Biochemist: The target is lysozyme, and the site mixes exposed hydrophobic side chains with charged ones, along a strand and a helix. How does a minibinder cover the greasy surface while satisfying the polar groups?

The target sequence: MTSIVNLIELEEGWREKPYFCTEGYPTIGFGFKIGPKGAPLSNYQFKISKAVGAVWLNELVDEFVKDMEKYQHIADALKACNDARKAVLISMAYQMGVDGLAAFKNTLRAVSESRWADAKSGMLNSKWAKQTPERANRHANQMLTGEWDKVYL

The starting binder: MKRRKFKDPGFVAELKIRGEEEPLILDEYDVEEFIDENGIYKVKGLIAKLLDNPEVKSATLFLKEDLEKR

The predicted pose of the binder on its target:
């Protein structure tokens, strides 16, 4: 599995069978929402291997990147990133949605200008960082250094 | 556009069919409509199609190479 798959597995977990996420959505795999809130899990009688989950995750990542690039300021930030830094932005979009990521305007501008310390500060000075402090710290340090956190290797 | 290009690894769908003891195995050629012209699987659409069939009791998706292990 690639490092982005390892990152998403650590941050989102892995389940081979359908379950309800904490917000009540039918979910499978690496946090893949498969139906509307509250839909009975009996509608989703299937399971997948982790290898199939990785195929599905790569499909989703490609779609996320396409949607992210529709925002010029996200596209500019991505151009400044190596793979480790791109994975941080992808992980944030996965967690909060592309529109949620797009709201980090000053942080994304710092990323696009390769101002890594400012990007880290912007990430940690956020509601997102207060809600998920350990994930935010791992991502902010990875953005700062441009190196994969060892837990994803 | 006669030749398919496969960028994703091949996987199979093993279906438990209502009233049947033997599972039905679908390979990449059986689900070709869910593999785009770049060879990338549309996994969500495939699963939705399989589960929309009332005769399908359940589905399990795994790598084609793992079929011999089952």
């Amino acid at each position: 599995m690639t490092s982005i798959v390892n990152l998403i597995e650590l941050e989102e977990g892995w389940r081979e069978k359908p379950y309800f996420c904490t917000e009540g959505y039918p979910t499978i795999g690496f946090g893949f929402k498969i139906g509307p809130k509250g839909a009975p899990l009996s509608n989703y009688q299937f399971k997948i291997s982790k290898a199939v989950g990785a195929v599905w995750l790569n499909e989703l990542v490609d779609e996320f990147v396409k949607d992210m690039e529709k925002y010029q300021h996200i596209a500019d930030a991505l151009k400044a990133c190596n793979d480790a830094r791109k994975a941080v932005l992808i992980s944030m979009a996965y967690q909060m949605g592309v529109d949620g990521l797009a709201a980090f305007k000053n942080t994304l501008r710092a990323v696009s200008e390769s101002r890594w310390a400012d990007a880290k500060s912007g990430m940690l000075n956020s509601k997102w960082a207060k809600q998920t402090p350990e994930r935010a710290n791992r991502h902010a340090n990875q953005m700062l250094t441009g190196e994969w956190d060892k837990v994803y290797l | 556009m006669k030749r398919r290009k496969f960028k994703d690894p091949g996987f199979v769908a093993e279906l438990k069919i209502r009233g049947e003891e033997e599972p039905l195995i679908l390979d990449e050629y059986d689900v070709e409509e869910f593999i785009d012209e770049n060879g990338i699987y549309k996994v969500k659409g495939l699963i939705a199609k399989l589960l929309d069939n009332p005769e399908v009791k359940s589905a399990t998706l795994f790598l084609k190479e793992d079929l011999e292990k089952r």

Structural biologist: It lays its third strand along the target's Gln45 to Ser49, with backbone hydrogen bonds, and sets its second helix against the target's Phe46 and Trp56. All structures and outcomes here are computed, without experimental confirmation.

Biochemist: The first round changes the binder with Phe6→Met and Thr60→Glu. What happens?

Structural biologist: Predicted affinity increases, making this the baseline. On the third strand, Glu60 keeps threonine's contact with the target's Lys47 and adds a salt bridge. Loop position 6 makes no lasting contact either way, so charge pairing is a plausible cause, though the substitutions are not separated.

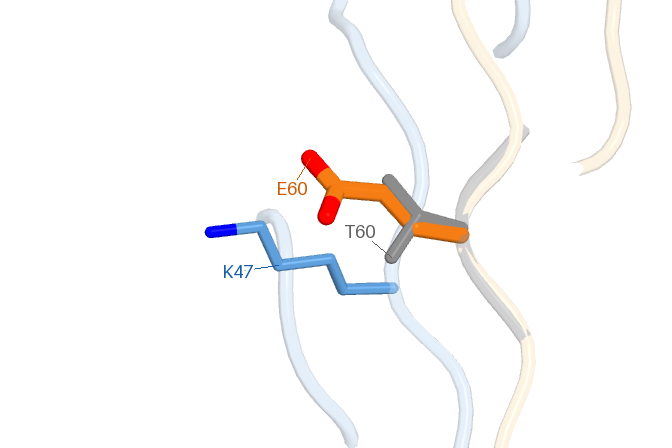
Thr60→Glu beside the target's Lys47, with the old side chain gray, the new one orange and target residues blue. Here and below, any dashes link polar atoms that lie close in one sampled model; the text counts only contacts that most of the models share.

Biochemist: And Leu63→Phe, farther along that strand?

Structural biologist: It increases predicted affinity and is kept. Leucine reaches the target's Ala51, while the ring also covers Val52 and Val55, probably burying more hydrophobic surface. The binder's Asp66 gains a hydrogen bond to the target's Ser49, although its Phe11 leaves Val52.

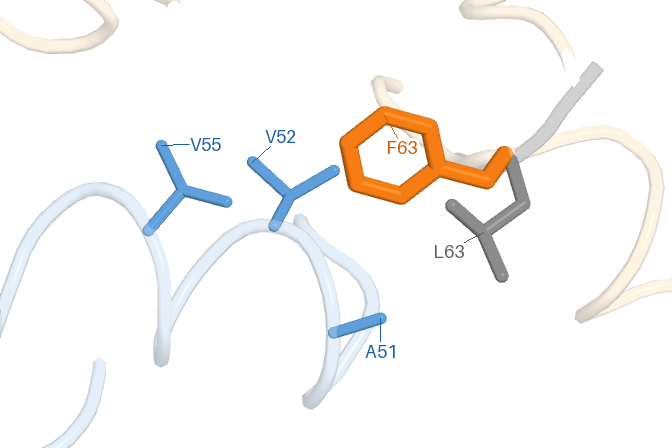
Leu63→Phe with the target's Ala51, Val52 and Val55.

Biochemist: What about Val43→Thr, Glu60→Asp and Phe62→Tyr?

Structural biologist: Predicted affinity decreases, so the baseline stands. On the second helix, Thr43 adds a hydrogen bond to the target's Glu59 but gives up valine's contacts with Val52 and Val55, perhaps a poor trade. Asp60 preserves the salt bridge, and position 62 stays peripheral.

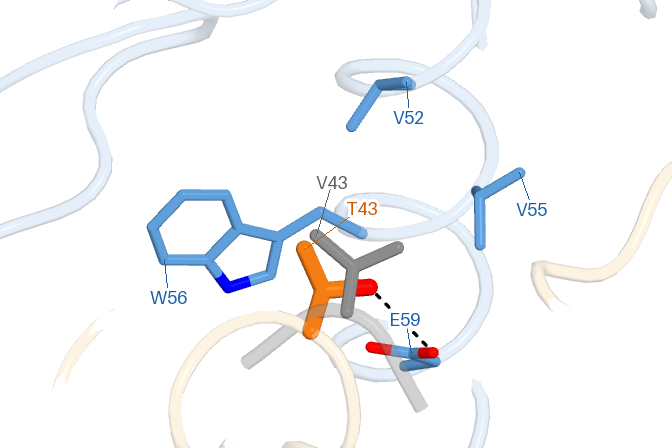
Val43→Thr with the target's Val52, Val55, Trp56 and Glu59.

Biochemist: Next come Lys44→Tyr, Glu60→Tyr and Phe62→Leu.

Structural biologist: They bring a large decrease in predicted affinity and are dropped. The binder's helical Lys44 lies against the target's Trp56, with a backbone hydrogen bond to Glu59 and a salt bridge to Glu63. Tyrosine exchanges those polar links for contacts with Ile34 and Phe46. Tyr60 also forfeits the salt bridge to the target's Lys47, so lost charge pairing may be responsible. Leu62 remains marginal.

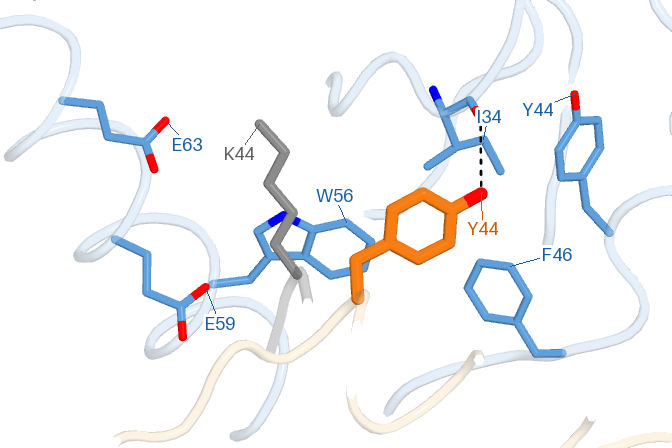
Lys44→Tyr with the target's Ile34, Tyr44, Phe46, Trp56, Glu59 and Glu63.

Biochemist: How about Lys44→Trp with Lys57→His?

Structural biologist: Predicted affinity decreases sharply, and neither is kept. Tryptophan meets the target's Ile34, Tyr44, Phe46 and Trp56, but again abandons Glu59 and Glu63. Position 57 only grazes the target's Gln45 either way. Extra hydrophobic contact seems not to replace the positive charge.

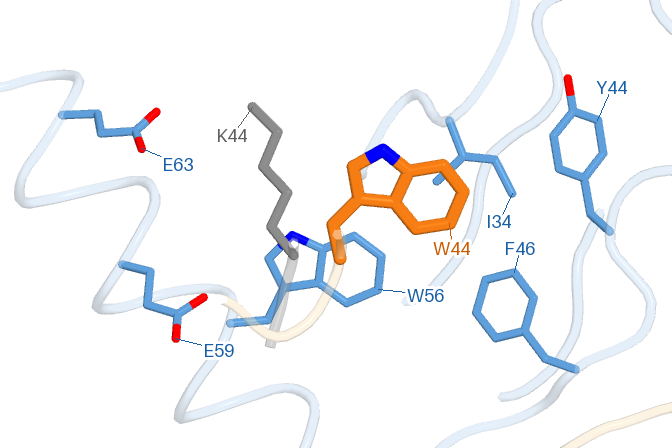
Lys44→Trp with the target's Ile34, Tyr44, Phe46, Trp56, Glu59 and Glu63.

Biochemist: Then Tyr41→Val, Lys44→Arg and Ser58→Gly?

Structural biologist: Predicted affinity increases, and all three enter the baseline. Arginine retains lysine's links to the target's Trp56, Glu59 and Glu63 and also reaches Leu60, a reasonable fit for a long, positive side chain. Val41 stays at the fringe, and Gly58 largely releases the target's Gln45. No single substitution can take the credit.

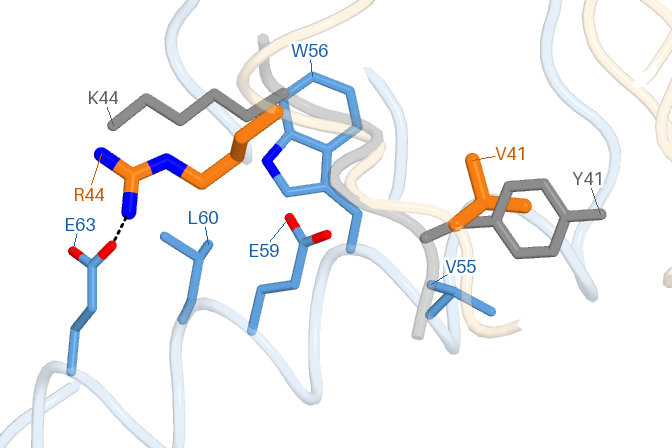
Lys44→Arg and Tyr41→Val with the target's Val55, Trp56, Glu59, Leu60 and Glu63.

Biochemist: What does the reversal Phe63→Leu do?

Structural biologist: It causes a large decrease in predicted affinity, so phenylalanine stays. Leucine touches the target's Ala51 and Val52 but misses Val55. Both directions of this swap suggest that spanning the patch matters.

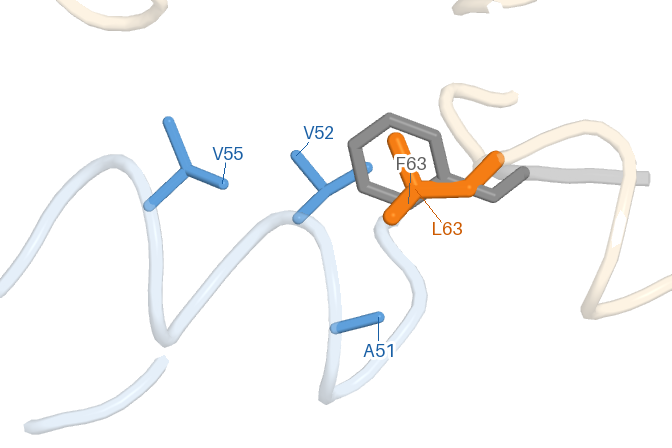
Phe63→Leu with the target's Ala51, Val52 and Val55.

Biochemist: And Ala59→Leu with Phe62→Met?

Structural biologist: Predicted affinity decreases steeply, and the pair is discarded. On the third strand, Leu59 keeps alanine's backbone bonds to the target's Gln45 and Lys47 and its contact with Phe46, while Met62 remains peripheral. But the binder's Leu50, Leu51 and Arg44 lose contacts with the target's Phe46, Tyr44 and Glu59, respectively. A new salt bridge from its Arg3 to the target's Asp62 apparently cannot compensate.

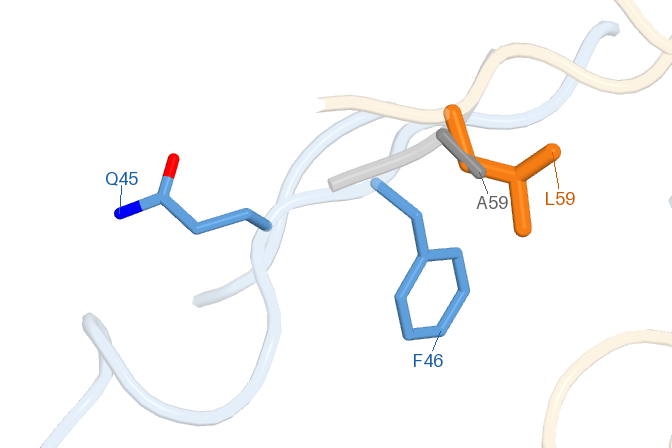
Ala59→Leu with the target's Gln45 and Phe46.

Biochemist: What about Ala59→Leu alone?

Structural biologist: Predicted affinity decreases, though less, and alanine remains. The binder's Leu50 and Leu51 lose the same contacts, suggesting that in this setting the bulkier residue nudges the neighboring helix.

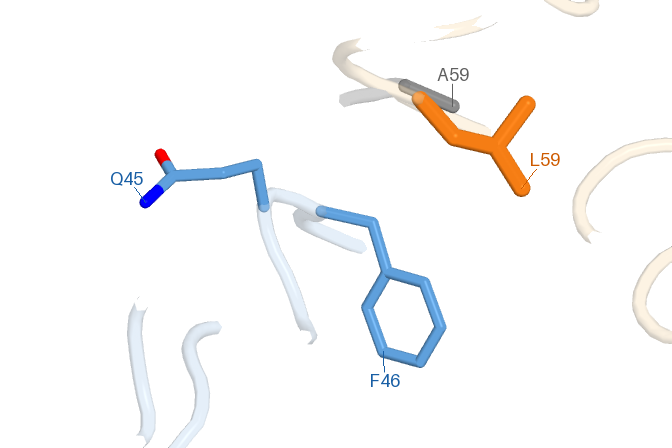
Ala59→Leu, made singly, with the target's Gln45 and Phe46.

Biochemist: Suppose Tyr29→Lys accompanies Ala59→Leu.

Structural biologist: Predicted affinity again decreases, leaving the baseline intact. Position 29, on the first helix, stays clear of the target. The Leu50 and Leu51 losses recur, despite new salt bridges from the binder's Arg3 and Arg44.

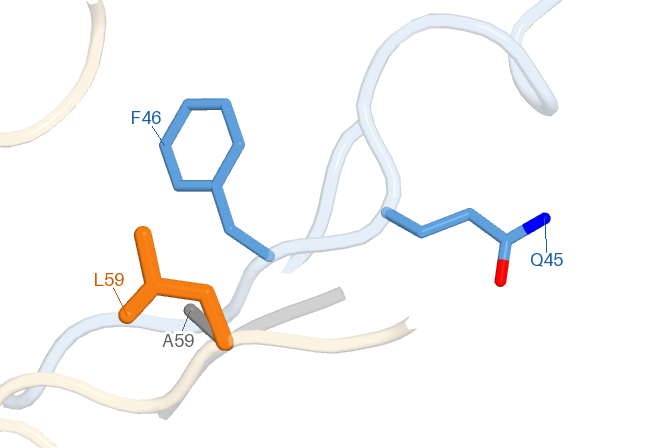
Ala59→Leu with the target's Gln45 and Phe46.

Biochemist: How do Ile40→Phe and Lys42→Asn fare?

Structural biologist: They decrease predicted affinity and are set aside. These loop positions have little direct contact, but the binder's adjacent Val43 and Arg44 lose their backbone hydrogen bonds to the target's Glu59. The loop may help position the start of the helix.

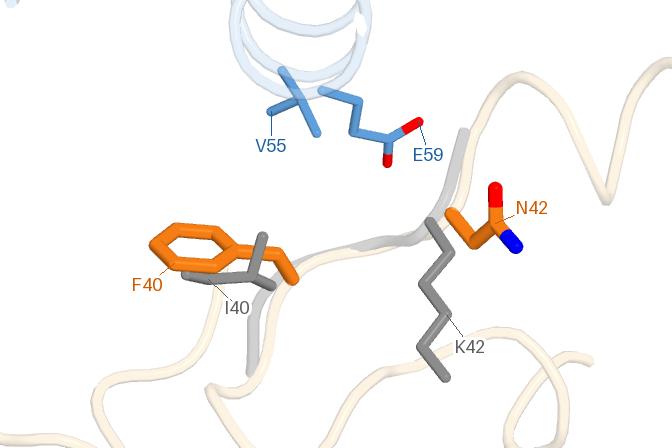
Lys42→Asn and Ile40→Phe with the target's Val55 and Glu59.

Biochemist: And Leu50→Val with Gly58→Tyr?

Structural biologist: Predicted affinity is essentially unchanged, as is the baseline. Tyr58 spreads across the target's Gln45, Phe46 and Lys47, while the shorter Val50 loses Phe46. Gain and loss may cancel.

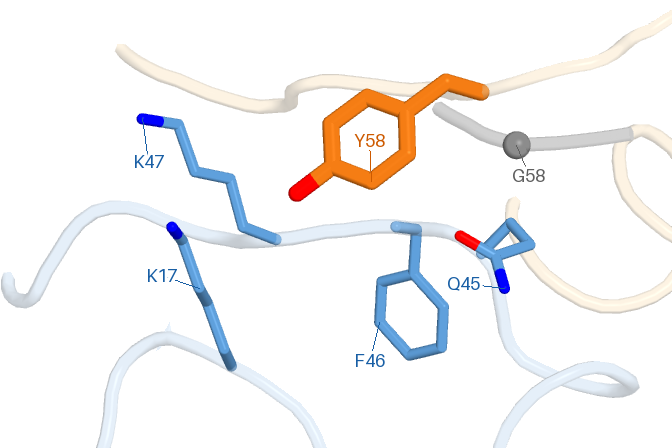
Gly58→Tyr with the target's Lys17, Gln45, Phe46 and Lys47.

Biochemist: What follows from Lys16→Arg, Gly58→Ser and Arg70→Tyr?

Structural biologist: A decrease in predicted affinity, so none is retained. Ser58 regains the target's Gln45, Arg16 drifts from it, and Tyr70 removes a positive charge near the target's Lys47. Those contacts do not explain the decrease.

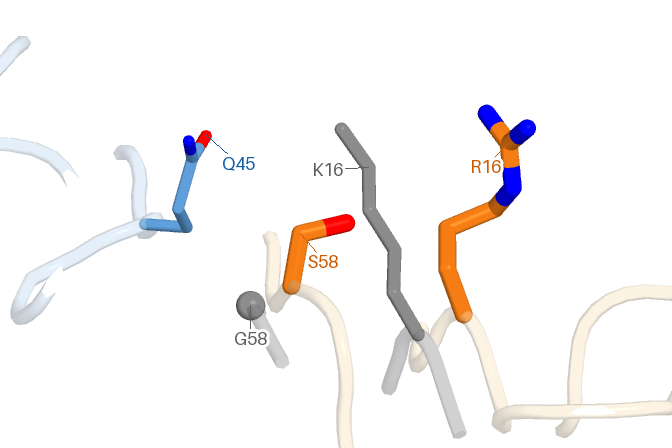
Gly58→Ser and Lys16→Arg with the target's Gln45.

Biochemist: And Lys16→His by itself?

Structural biologist: Predicted affinity holds about steady, and lysine stays. This first-strand position loses only a glancing contact with the target's Gln45. The binder's Glu60 salt bridge also disappears, so that pairing may not be indispensable.

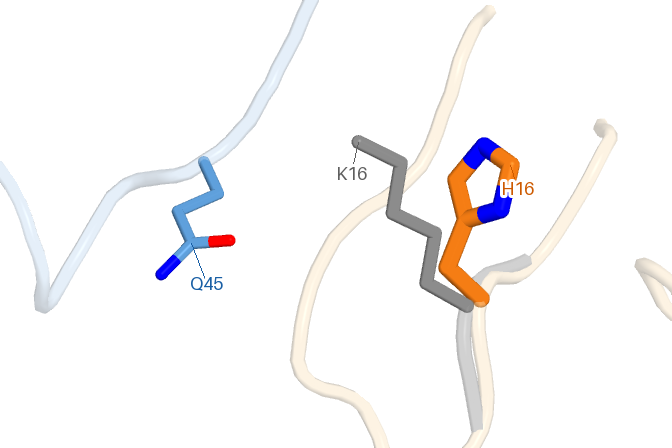
Lys16→His with the target's Gln45.

Biochemist: What about Lys42→Ser, Ala59→Leu and Phe62→Met together?

Structural biologist: Predicted affinity increases, giving a new baseline. The latter two fared badly on the same baseline without Ser42, so serine makes the difference in this combination, although it only brushes the target's Glu59. The binder's Arg44 now hydrogen-bonds to the backbone of the target's Lys33, releasing Glu59 and Leu60. Arg3 pairs with the target's Asp62, but does so without serine too. Perhaps the altered loop lets the helix accommodate Leu59.

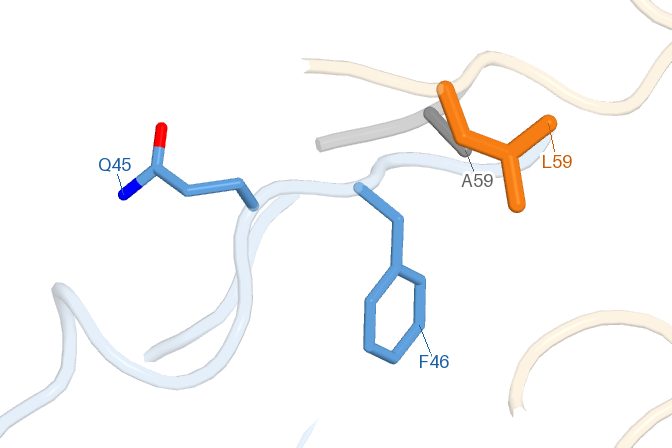
Ala59→Leu with the target's Gln45 and Phe46.

Biochemist: Then Met6→Arg and Asp66→Asn?

Structural biologist: Predicted affinity decreases drastically, and both are rejected. The binder cannot be placed reliably, so its new contacts are unknown. In the baseline, Asp66 on the third helix hydrogen-bonds to the target's Ser49, and Met6 skims Val55 and Glu59. Neutral asparagine might weaken that bond, but either substitution could be responsible.

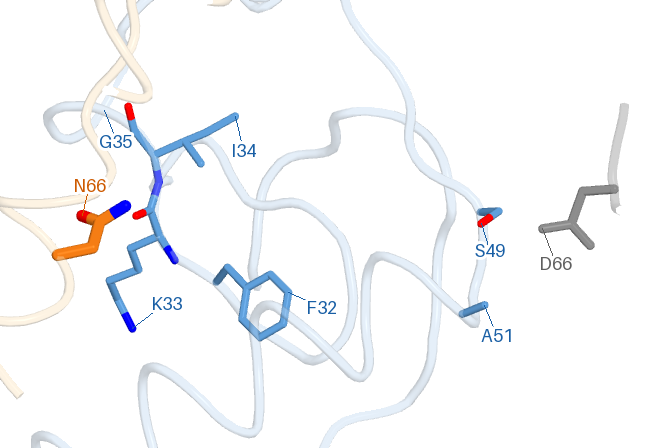
Asp66→Asn, laid onto the earlier design's pose, with the target's Phe32, Lys33, Ile34, Gly35, Ser49 and Ala51.

Biochemist: And Gly58→Phe with Leu61→Gln?

Structural biologist: There is a large decrease in predicted affinity, again with an uncertain placement, and the baseline holds. Leu61 normally makes backbone bonds to the target's Lys47 and Ser49 and rests against Val52. Since a ring at 58 is tolerated in an earlier round, polar glutamine in that hydrophobic spot is the likelier cause, though it is not isolated.

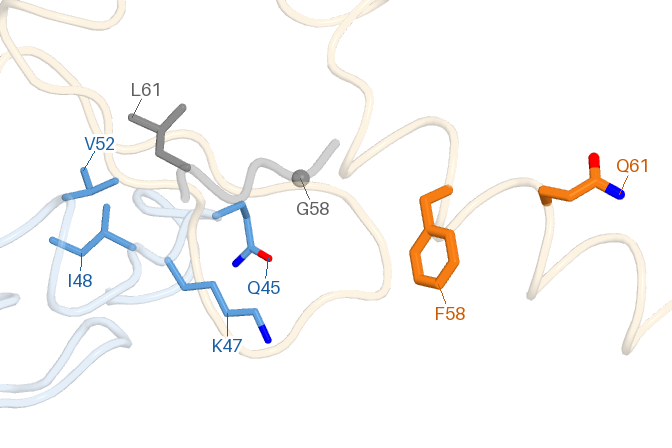
Leu61→Gln and Gly58→Phe, laid onto the earlier design's pose, with the target's Gln45, Lys47, Ile48 and Val52.

Biochemist: Which design comes out best overall?

Structural biologist: The one completed by Ser42, Leu59 and Met62, with a confidently modelled interface and a large increase in predicted affinity over the start.

Its sequence: MKRRKMKDPGFVAELKIRGEEEPLILDEYDVEEFIDENGIVSVRGLIAKLLDNPEVKGLELMFKEDLEKR

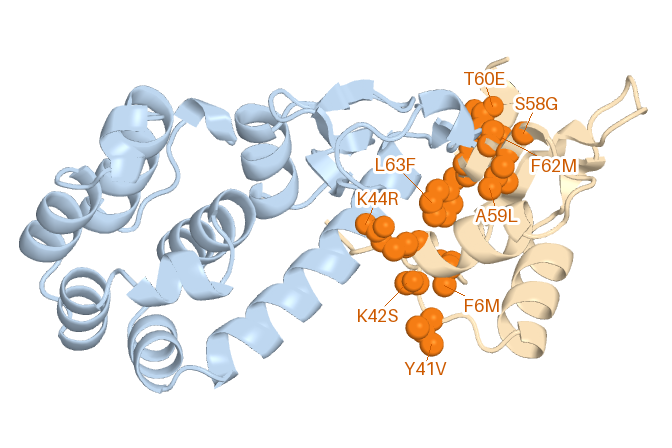
The final complex, with the target pale blue, the binder pale orange and side chains that differ from the start as orange spheres.

Biochemist: So what does this target want from a binder?

Structural biologist: The predictions favor a strand paired through binder positions 59 and 61, with Leu61 against the target's Val52 and, most clearly, Phe63 across Ala51, Val52 and Val55. On the binder's helix, hydrophobic Val43, Ile47 and Leu51 together cover the target's Phe46 and Trp56, and position 44 appears to suit a long, positive side chain. Around the edge, the binder's Glu60, Asp66 and Arg3 complement the target's Lys47, Ser49 and Asp62.

The predictions argue against shrinking 63 to leucine and, less directly, against aromatics at 44, polar residues at 43 or 61, and a neutral 66. Leucine at 59 is favored only alongside Ser42 and Met62, so those positions are best judged together.